The starting design was a 126-residue nanobody (VHH) against a UPF0213 protein from Candidatus Pelagibacterales. It sat across a strand and neighbouring helices of the target, with CDR3 along the strand and CDR1 and CDR2 reaching the helices. Every structure and binding effect described here was computed, not measured.

Target sequence: MFRIMKFYVYIIGTTNPKPRTYVGWSNNIDKRISAHNASKGAKYTRGSKWKLLYKEIFESKSDAMKREIVLKKDRKLRTQLRKKLV

Starting design: QVQLVESGGGLVQAGDSLRLSCAASGRTSSVAAMGWFRQALGKEREFVAVINFSGDRRYYTDSVKGRFTISRDNAKNTVYLQMNSLKPEDTAVYYCARPKESIFDYRSFSEDFAYWGQGTQVTVSS

Folding the sequences together gives this model.
Amino acid sequence: MFRIMKFYVYIIGTTNPKPRTYVGWSNNIDKRISAHNASKGAKYTRGSKWKLLYKEIFESKSDAMKREIVLKKDRKLRTQLRKKLV
Amino acid sequence: QVQLVESGGGLVQAGDSLRLSCAASGRTSSVAAMGWFRQALGKEREFVAVINFSGDRRYYTDSVKGRFTISRDNAKNTVYLQMNSLKPEDTAVYYCARPKESIFDYRSFSEDFAYWGQGTQVTVSS
Repeated sequence: MFRIMKFYVYIIGTTNPKPRTYVGWSNNIDKRISAHNASKGAKYTRGSKWKLLYKEIFESKSDAMKREIVLKKDRKLRTQLRKKLV
Repeated sequence: QVQLVESGGGLVQAGDSLRLSCAASGRTSSVAAMGWFRQALGKEREFVAVINFSGDRRYYTDSVKGRFTISRDNAKNTVYLQMNSLKPEDTAVYYCARPKESIFDYRSFSEDFAYWGQGTQVTVSS
């Protein structure tokens, strides 16, 4: 049984209490976003409802983790994504 | 609704260069990837190149690596394909394409793309 595992770097957004974004990685993006929305994801995301704004797909966990760091610093991308929330 | 319009195709000789442009209009504040595909007569449409919104991830099919460069200008909502050292086998209709959501898949299968231009013909004679 051989499957190509997919890994995702994602950016989610909320408008509560104001437009903001969160960057993460996961091998199961739907489950991870559901966890954020159930306040079981991360401290920063608790108490808000988040929607997927952006994702990138990788075949390697290492590449996804490296990319997460890059996207956390990409202010231009995250600013454009915040604008779409409002 | 997004409209994509390609330009820059034409008839050239082997070894020449061309630059294709694809201008997006409509809902133009997209963070989506942009891609180029091509279809030669009697063949299936094939992936050529893809670029993410930030421009720091770019992927090419093997037959064009080192000769073609994809780039984008987000202020103009335009993506480019610089085609150098053109060969007769590059003859095709070139389409630009965009996924419906802000997704980037490095494999860039055609079924992941929702918006397509009408295409621009590139003909490379020997």

Residues are numbered sequentially along each chain, without an antibody scheme. Each trial made substitutions in the parent, the best binder up to that point.

Trial 1 made Ser29Glu/Ser30Asp/Phe53Ser. Both CDR1 serines grazed target Lys84, while Phe53 in CDR2 packed on the target's helical Leu77 and Gln80. Together, the substitutions compromised predicted affinity. No reliable pose emerged. Losing the ring may have left Leu77 uncovered, though the new acids could also have contributed.

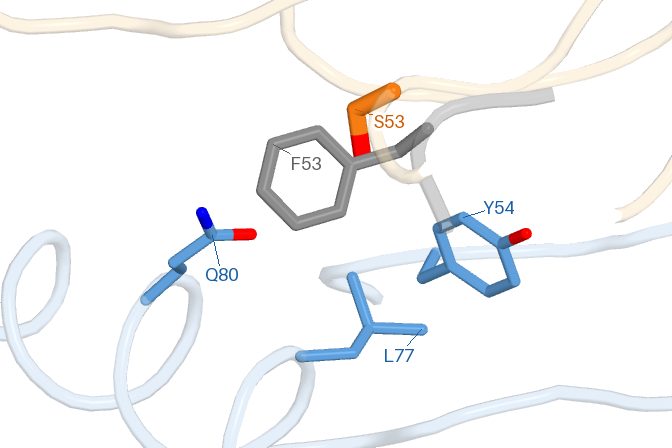
Phe53Ser near target Tyr54, Leu77 and Gln80, with the old side chain gray, the new one orange and target residues blue. Each close-up shows one of several predicted models, with close polar atoms joined by dashes; only those that persist from model to model count as bonds in the text.

Trial 2 made Ile103Val in CDR3, where isoleucine rested on target Lys55. The prediction classed it as roughly affinity-neutral, and the parent stayed. Valine kept the contact, suggesting that the extra carbon added little.

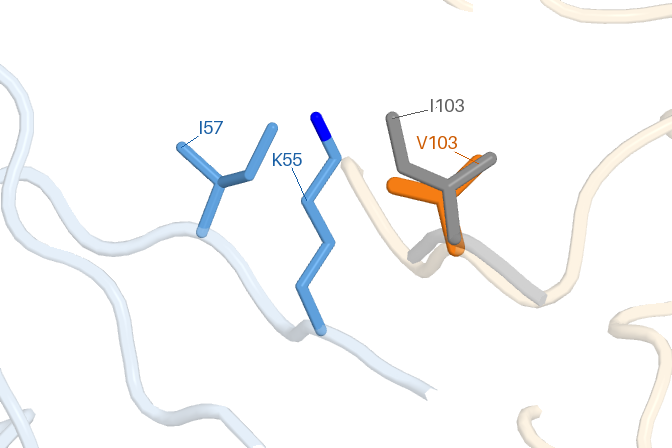
Ile103Val beside target Lys55 and Ile57.

Trial 3 made Phe53Trp/Arg57Leu/Ile103Val/Phe104Met. Phe53 lay on target Leu77 and Gln80. Arg57 formed a salt bridge with target Glu56 and packed on its Phe58 and Arg67, close to the latter's like charge. Ile103 touched target Lys55, and Phe104 made a backbone hydrogen bond with that lysine and packed on Glu56. With these changes, the binder was predicted to grip more tightly, and it became the parent.

Trp53 additionally reached target Lys76, Leu57 packed on all three of the arginine's partners, Val103 kept its contact, and Met104 only brushed the strand. Broader helix coverage and relief of charge repulsion were plausible reasons, but neither was tested separately.

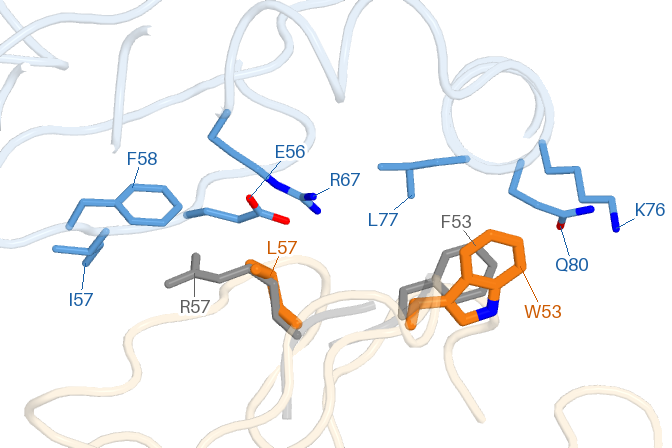
Arg57Leu and Phe53Trp among target Glu56, Phe58, Arg67, Lys76, Leu77 and Gln80.

Trial 4 made Ser30Tyr/Asp56Asn/Tyr106Trp. Ser30 had no lasting contact, Asp56 formed a salt bridge with target Arg67 while lying near target Asp74, and Tyr106 skimmed target Ile57 and Phe58. The set severely compromised predicted affinity. The variant could not be placed reliably. Neutral asparagine cannot form the salt bridge, which was one possible cause.

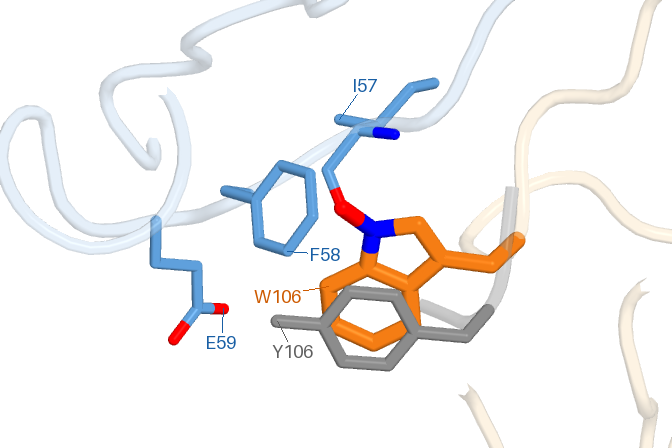
Tyr106Trp beside target Ile57, Phe58 and Glu59.

Trial 5 made Ser29Asp, at a serine that just reached target Lys84. Its computed classification was about affinity-neutral, and it was not kept. Aspartate touched the lysine just as lightly, apparently too lightly to profit from the opposite charge.

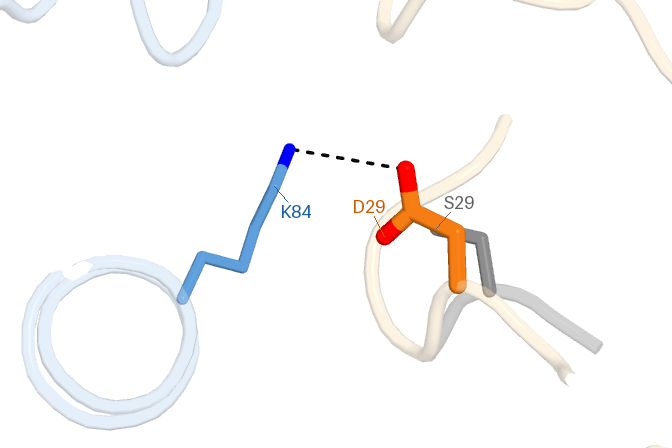
Ser29Asp near target Lys84.

Trial 6 made Ser29Ala/Ser30Tyr/Arg107Asp. The serines had little or no contact, whereas Arg107 packed on target Glu59 and formed a salt bridge with it. Once these were made, the modelled grip was far looser. No dependable pose was found. An acid facing Glu59 would turn attraction into repulsion, although Ser30Tyr, shared with trial 4, was also suspect.

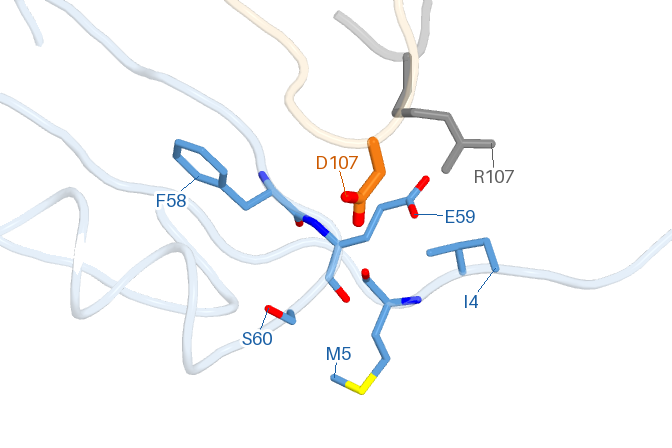
Arg107Asp near target Ile4, Phe58 and Glu59, with the variant overlaid on the parent's pose.

Trial 7 made Asp56Tyr/Met104Lys/Arg107Asn. Asp56 and Arg107 paired with target Arg67 and Glu59 respectively, and Met104 lightly touched the strand. The combination gave a much lower predicted affinity. Its placement was uncertain, perhaps because both salt bridges were removed at once.

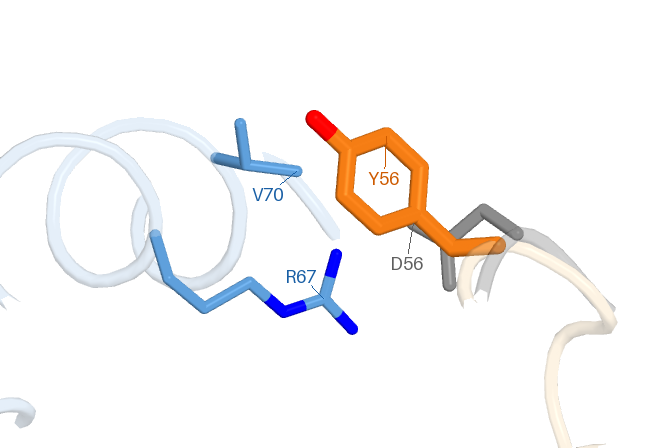
Asp56Tyr near target Arg67 and Val70, with the variant overlaid on the parent's pose.

Trial 8 made Ser29Phe/Leu57Arg/Arg58Thr/Met104Phe. Leu57 packed on target Glu56, Phe58 and Arg67, Ser29 and Met104 made glancing contacts, and Arg58 made no steady one. The mutant was classed as strongly affinity-reducing in the prediction. It had no reliable pose. The starting design had accommodated Arg57 and Phe104, so those reversions seemed an incomplete explanation.

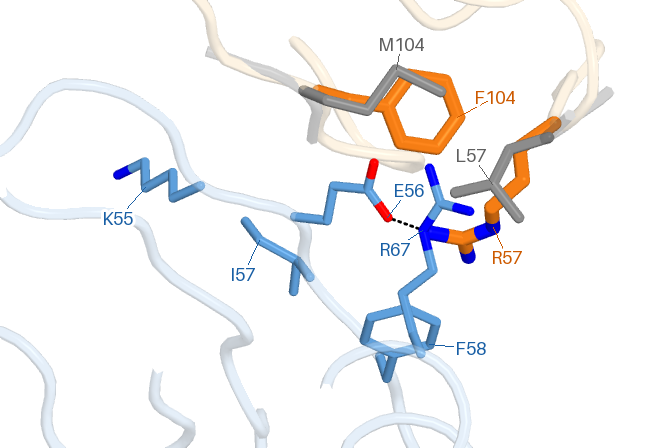
Leu57Arg and Met104Phe beside target Lys55, Glu56, Ile57, Phe58 and Arg67.

Trial 9 made Asp105Tyr in CDR3. The aspartate formed a salt bridge with target Lys6 and packed on target Ile57. With tyrosine in place, the binder was expected to hold more tightly, and it became the parent. The salt bridge disappeared, but Tyr105 kept the Ile57 contact, binder Val103 joined it there, and binder Tyr106 gained a backbone hydrogen bond to the same residue. An aromatic ring probably suited this nonpolar spot and helped seat the loop.

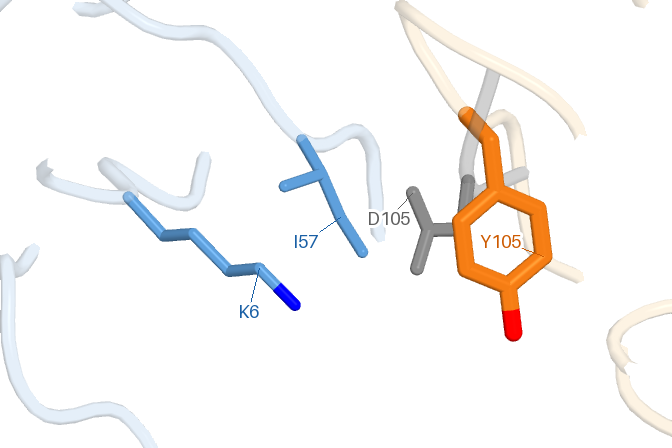
Asp105Tyr beside target Lys6 and Ile57.

Trial 10 made Ser29Asp/Pro99Arg/Ser102Pro. Ser29 and Pro99 had no steady contacts. Ser102 packed on target Tyr54 and hydrogen-bonded to target Lys84 and, backbone to backbone, to Lys55. Introduced together, these greatly improved predicted affinity, and all were carried forward.

Asp29 made a backbone hydrogen bond to target Gln80, Arg99 stayed clear of the target, and Pro102 retained the Tyr54 and Lys55 contacts but not the Lys84 bond. Binder Tyr105 gained a hydrogen bond to target Glu59, while Tyr106 lost its hold on target Ile57 and Phe58. Moving the proline may have favored CDR3's bound shape, but the contacts alone did not explain so large a gain.

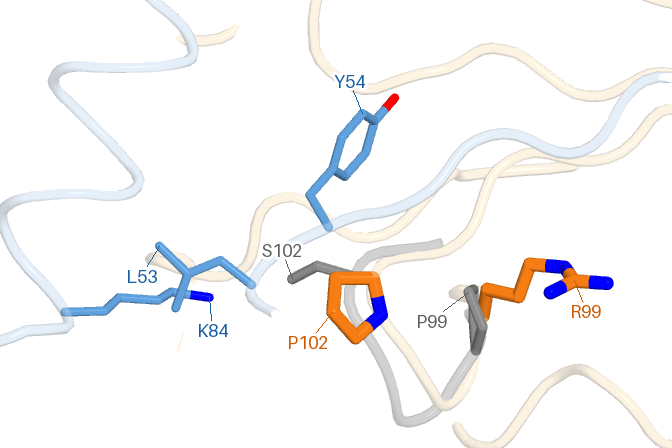
Ser102Pro and Pro99Arg with target Leu53, Tyr54 and Lys84.

Trial 11 made Asp29Ser/Val31Leu/Tyr59Leu/Pro102Arg. Asp29 bonded to target Gln80, Val31 packed on target Leu77, Gln80 and Leu81, Tyr59 grazed target Phe58, and Pro102 sat on target Tyr54 and Lys55. The computed classification was strongly affinity-reducing. No pose could be trusted. Leucine may have crowded the helix, or arginine may have loosened the loop.

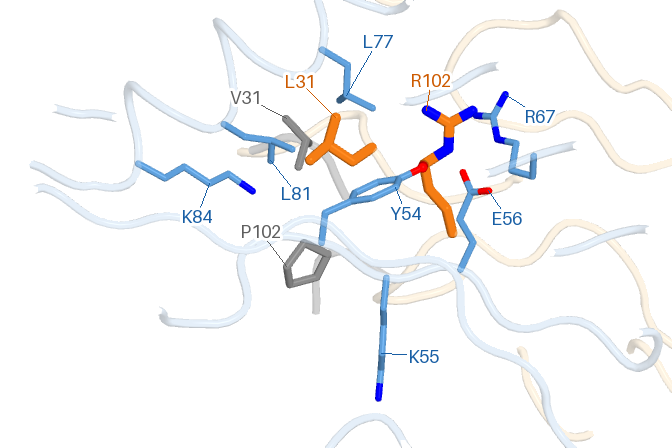
Val31Leu and Pro102Arg among target Tyr54, Lys55, Leu77, Leu81 and Lys84.

Trial 12 made Trp53Leu/Tyr59Ile/Tyr105Met. Trp53 covered target Lys76, Leu77 and Gln80, and Tyr59 skimmed target Phe58. Tyr105 packed on target Lys6, Ile57 and Glu59, hydrogen-bonding to the last. After these changes, the predicted grip was far weaker. The binder found no convincing position, possibly because aliphatic side chains could not replace the broad rings at 53 and 105.

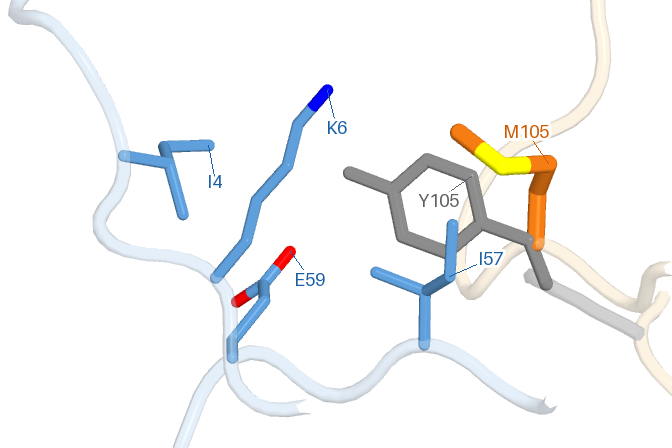
Tyr105Met beside target Ile4, Lys6, Ile57 and Glu59.

Trial 13 made Asp56Met, replacing the acid that paired with target Arg67 near target Asp74. This alone severely compromised predicted affinity. Methionine packed on target Val70 instead. The salt bridge apparently outweighed both that packing and any repulsion from Asp74, consistent with trials 4 and 7.

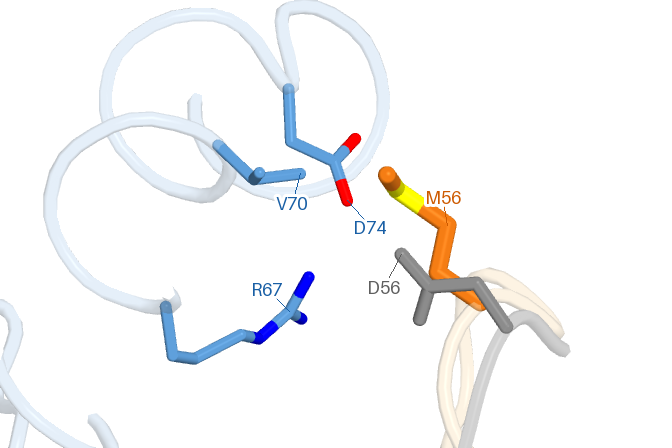
Asp56Met among target Arg67, Val70 and Asp74.

Trial 14 made Leu57Asp, where leucine packed on target Glu56 and Arg67. It was predicted to be strongly affinity-reducing. No reliable pose remained. Aspartate offered less nonpolar surface and probably repelled Glu56, a residue with which the original arginine had been able to pair.

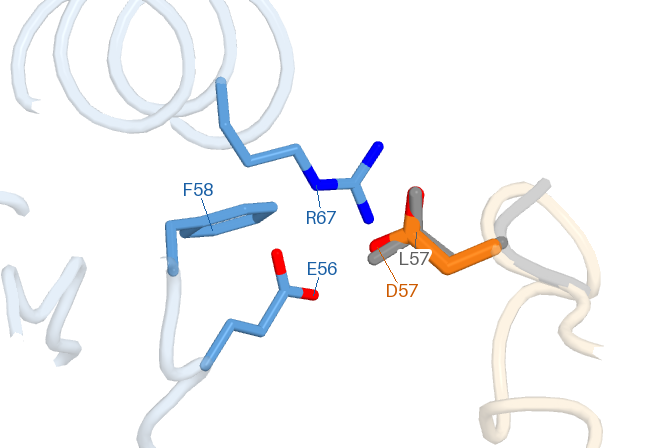
Leu57Asp near target Glu56, Phe58 and Arg67, with the variant overlaid on the parent's pose.

Trial 15 made Asn52Leu/Tyr59Ile/Tyr105Gln/Tyr106Trp. Asn52 and Tyr59 touched the target only lightly. Tyr105 lay on target Lys6 and Ile57, and both it and Tyr106 packed on and hydrogen-bonded to target Glu59. With all four made, the binder was expected to hold far more loosely. Its pose was unresolved. Disrupting the tyrosine pair around Glu59 was a plausible cause, though it was not isolated.

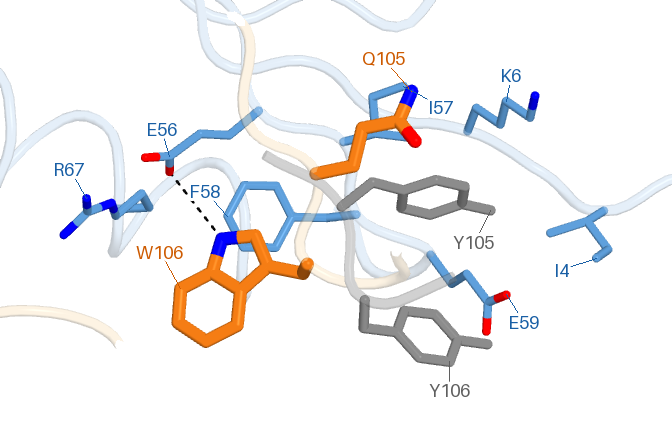
Tyr105Gln and Tyr106Trp near target Lys6, Ile57, Phe58 and Glu59.

Trial 16 made Trp53His, at the ring spanning target Lys76, Leu77 and Gln80. The substitution lowered predicted affinity. Histidine packed on and hydrogen-bonded to Gln80 but lost the other two contacts. Despite a few new contacts elsewhere, the smaller, more polar ring seemed to cover too little helix.

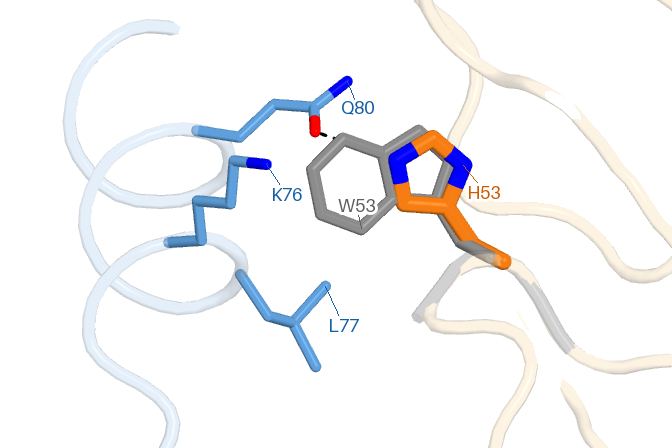
Trp53His beside target Lys76, Leu77 and Gln80.

Trial 17 made Tyr105Leu, where tyrosine lay against target Lys6, Ile57 and Glu59 and hydrogen-bonded to Glu59. The prediction classed it as strongly affinity-reducing. Leucine made no lasting contact, and binder Pro102 and Met104 both lost their backbone hydrogen bonds to target Lys55. Tyrosine therefore seemed to anchor the loop along the strand in a way that hydrophobicity alone could not.

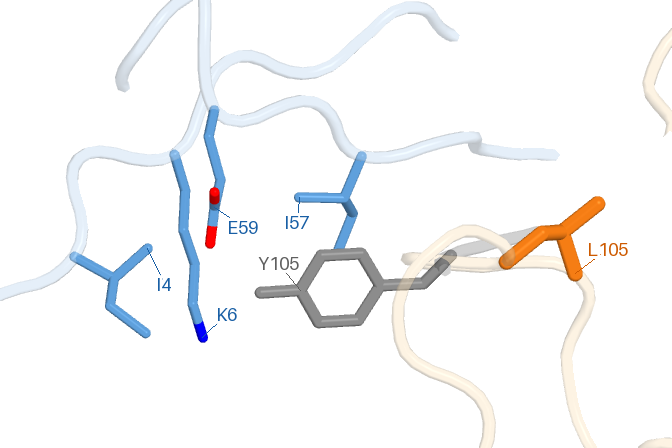
Tyr105Leu near target Ile4, Lys6, Ile57 and Glu59.

The best design overall came from trial 10 and carried Ser29Asp/Phe53Trp/Arg57Leu/Pro99Arg/Ser102Pro/Ile103Val/Phe104Met/Asp105Tyr. Its interface was modelled with confidence, and its predicted binding was far better than the starting design's.

Final design: QVQLVESGGGLVQAGDSLRLSCAASGRTDSVAAMGWFRQALGKEREFVAVINWSGDLRYYTDSVKGRFTISRDNAKNTVYLQMNSLKPEDTAVYYCARRKEPVMYYRSFSEDFAYWGQGTQVTVSS

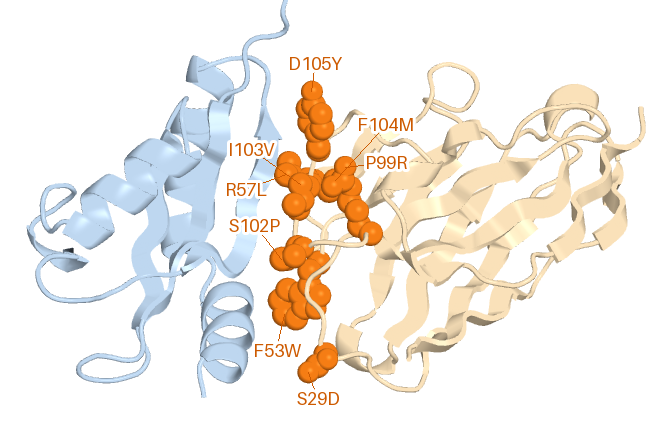
The final complex, with the target pale blue, the binder pale orange and side chains that differ from the start as orange spheres.

Along the target's strand, the predictions favored backbone pairing of binder residues 102 and 104 with Lys55 and Ile57, supported by tyrosine at 105. Binder Tyr106 and Arg107 joined that tyrosine around target Glu59. At the target's Lys76, Leu77 and Gln80 they favored a large aromatic at binder position 53, with Val31 packing nearby. Target Arg67 called for an acid at binder position 56, next to a nonpolar residue at 57. Binder Pro102, Arg99 and Asp29 were favored as a set, without individual credit.

The clearest changes to avoid in the binder were removing the charge at 56, putting an acid at 57, shrinking the ring at 53 and replacing Tyr105 with an aliphatic residue. Replacing Arg107 also looked unfavorable, but was tried only alongside other substitutions.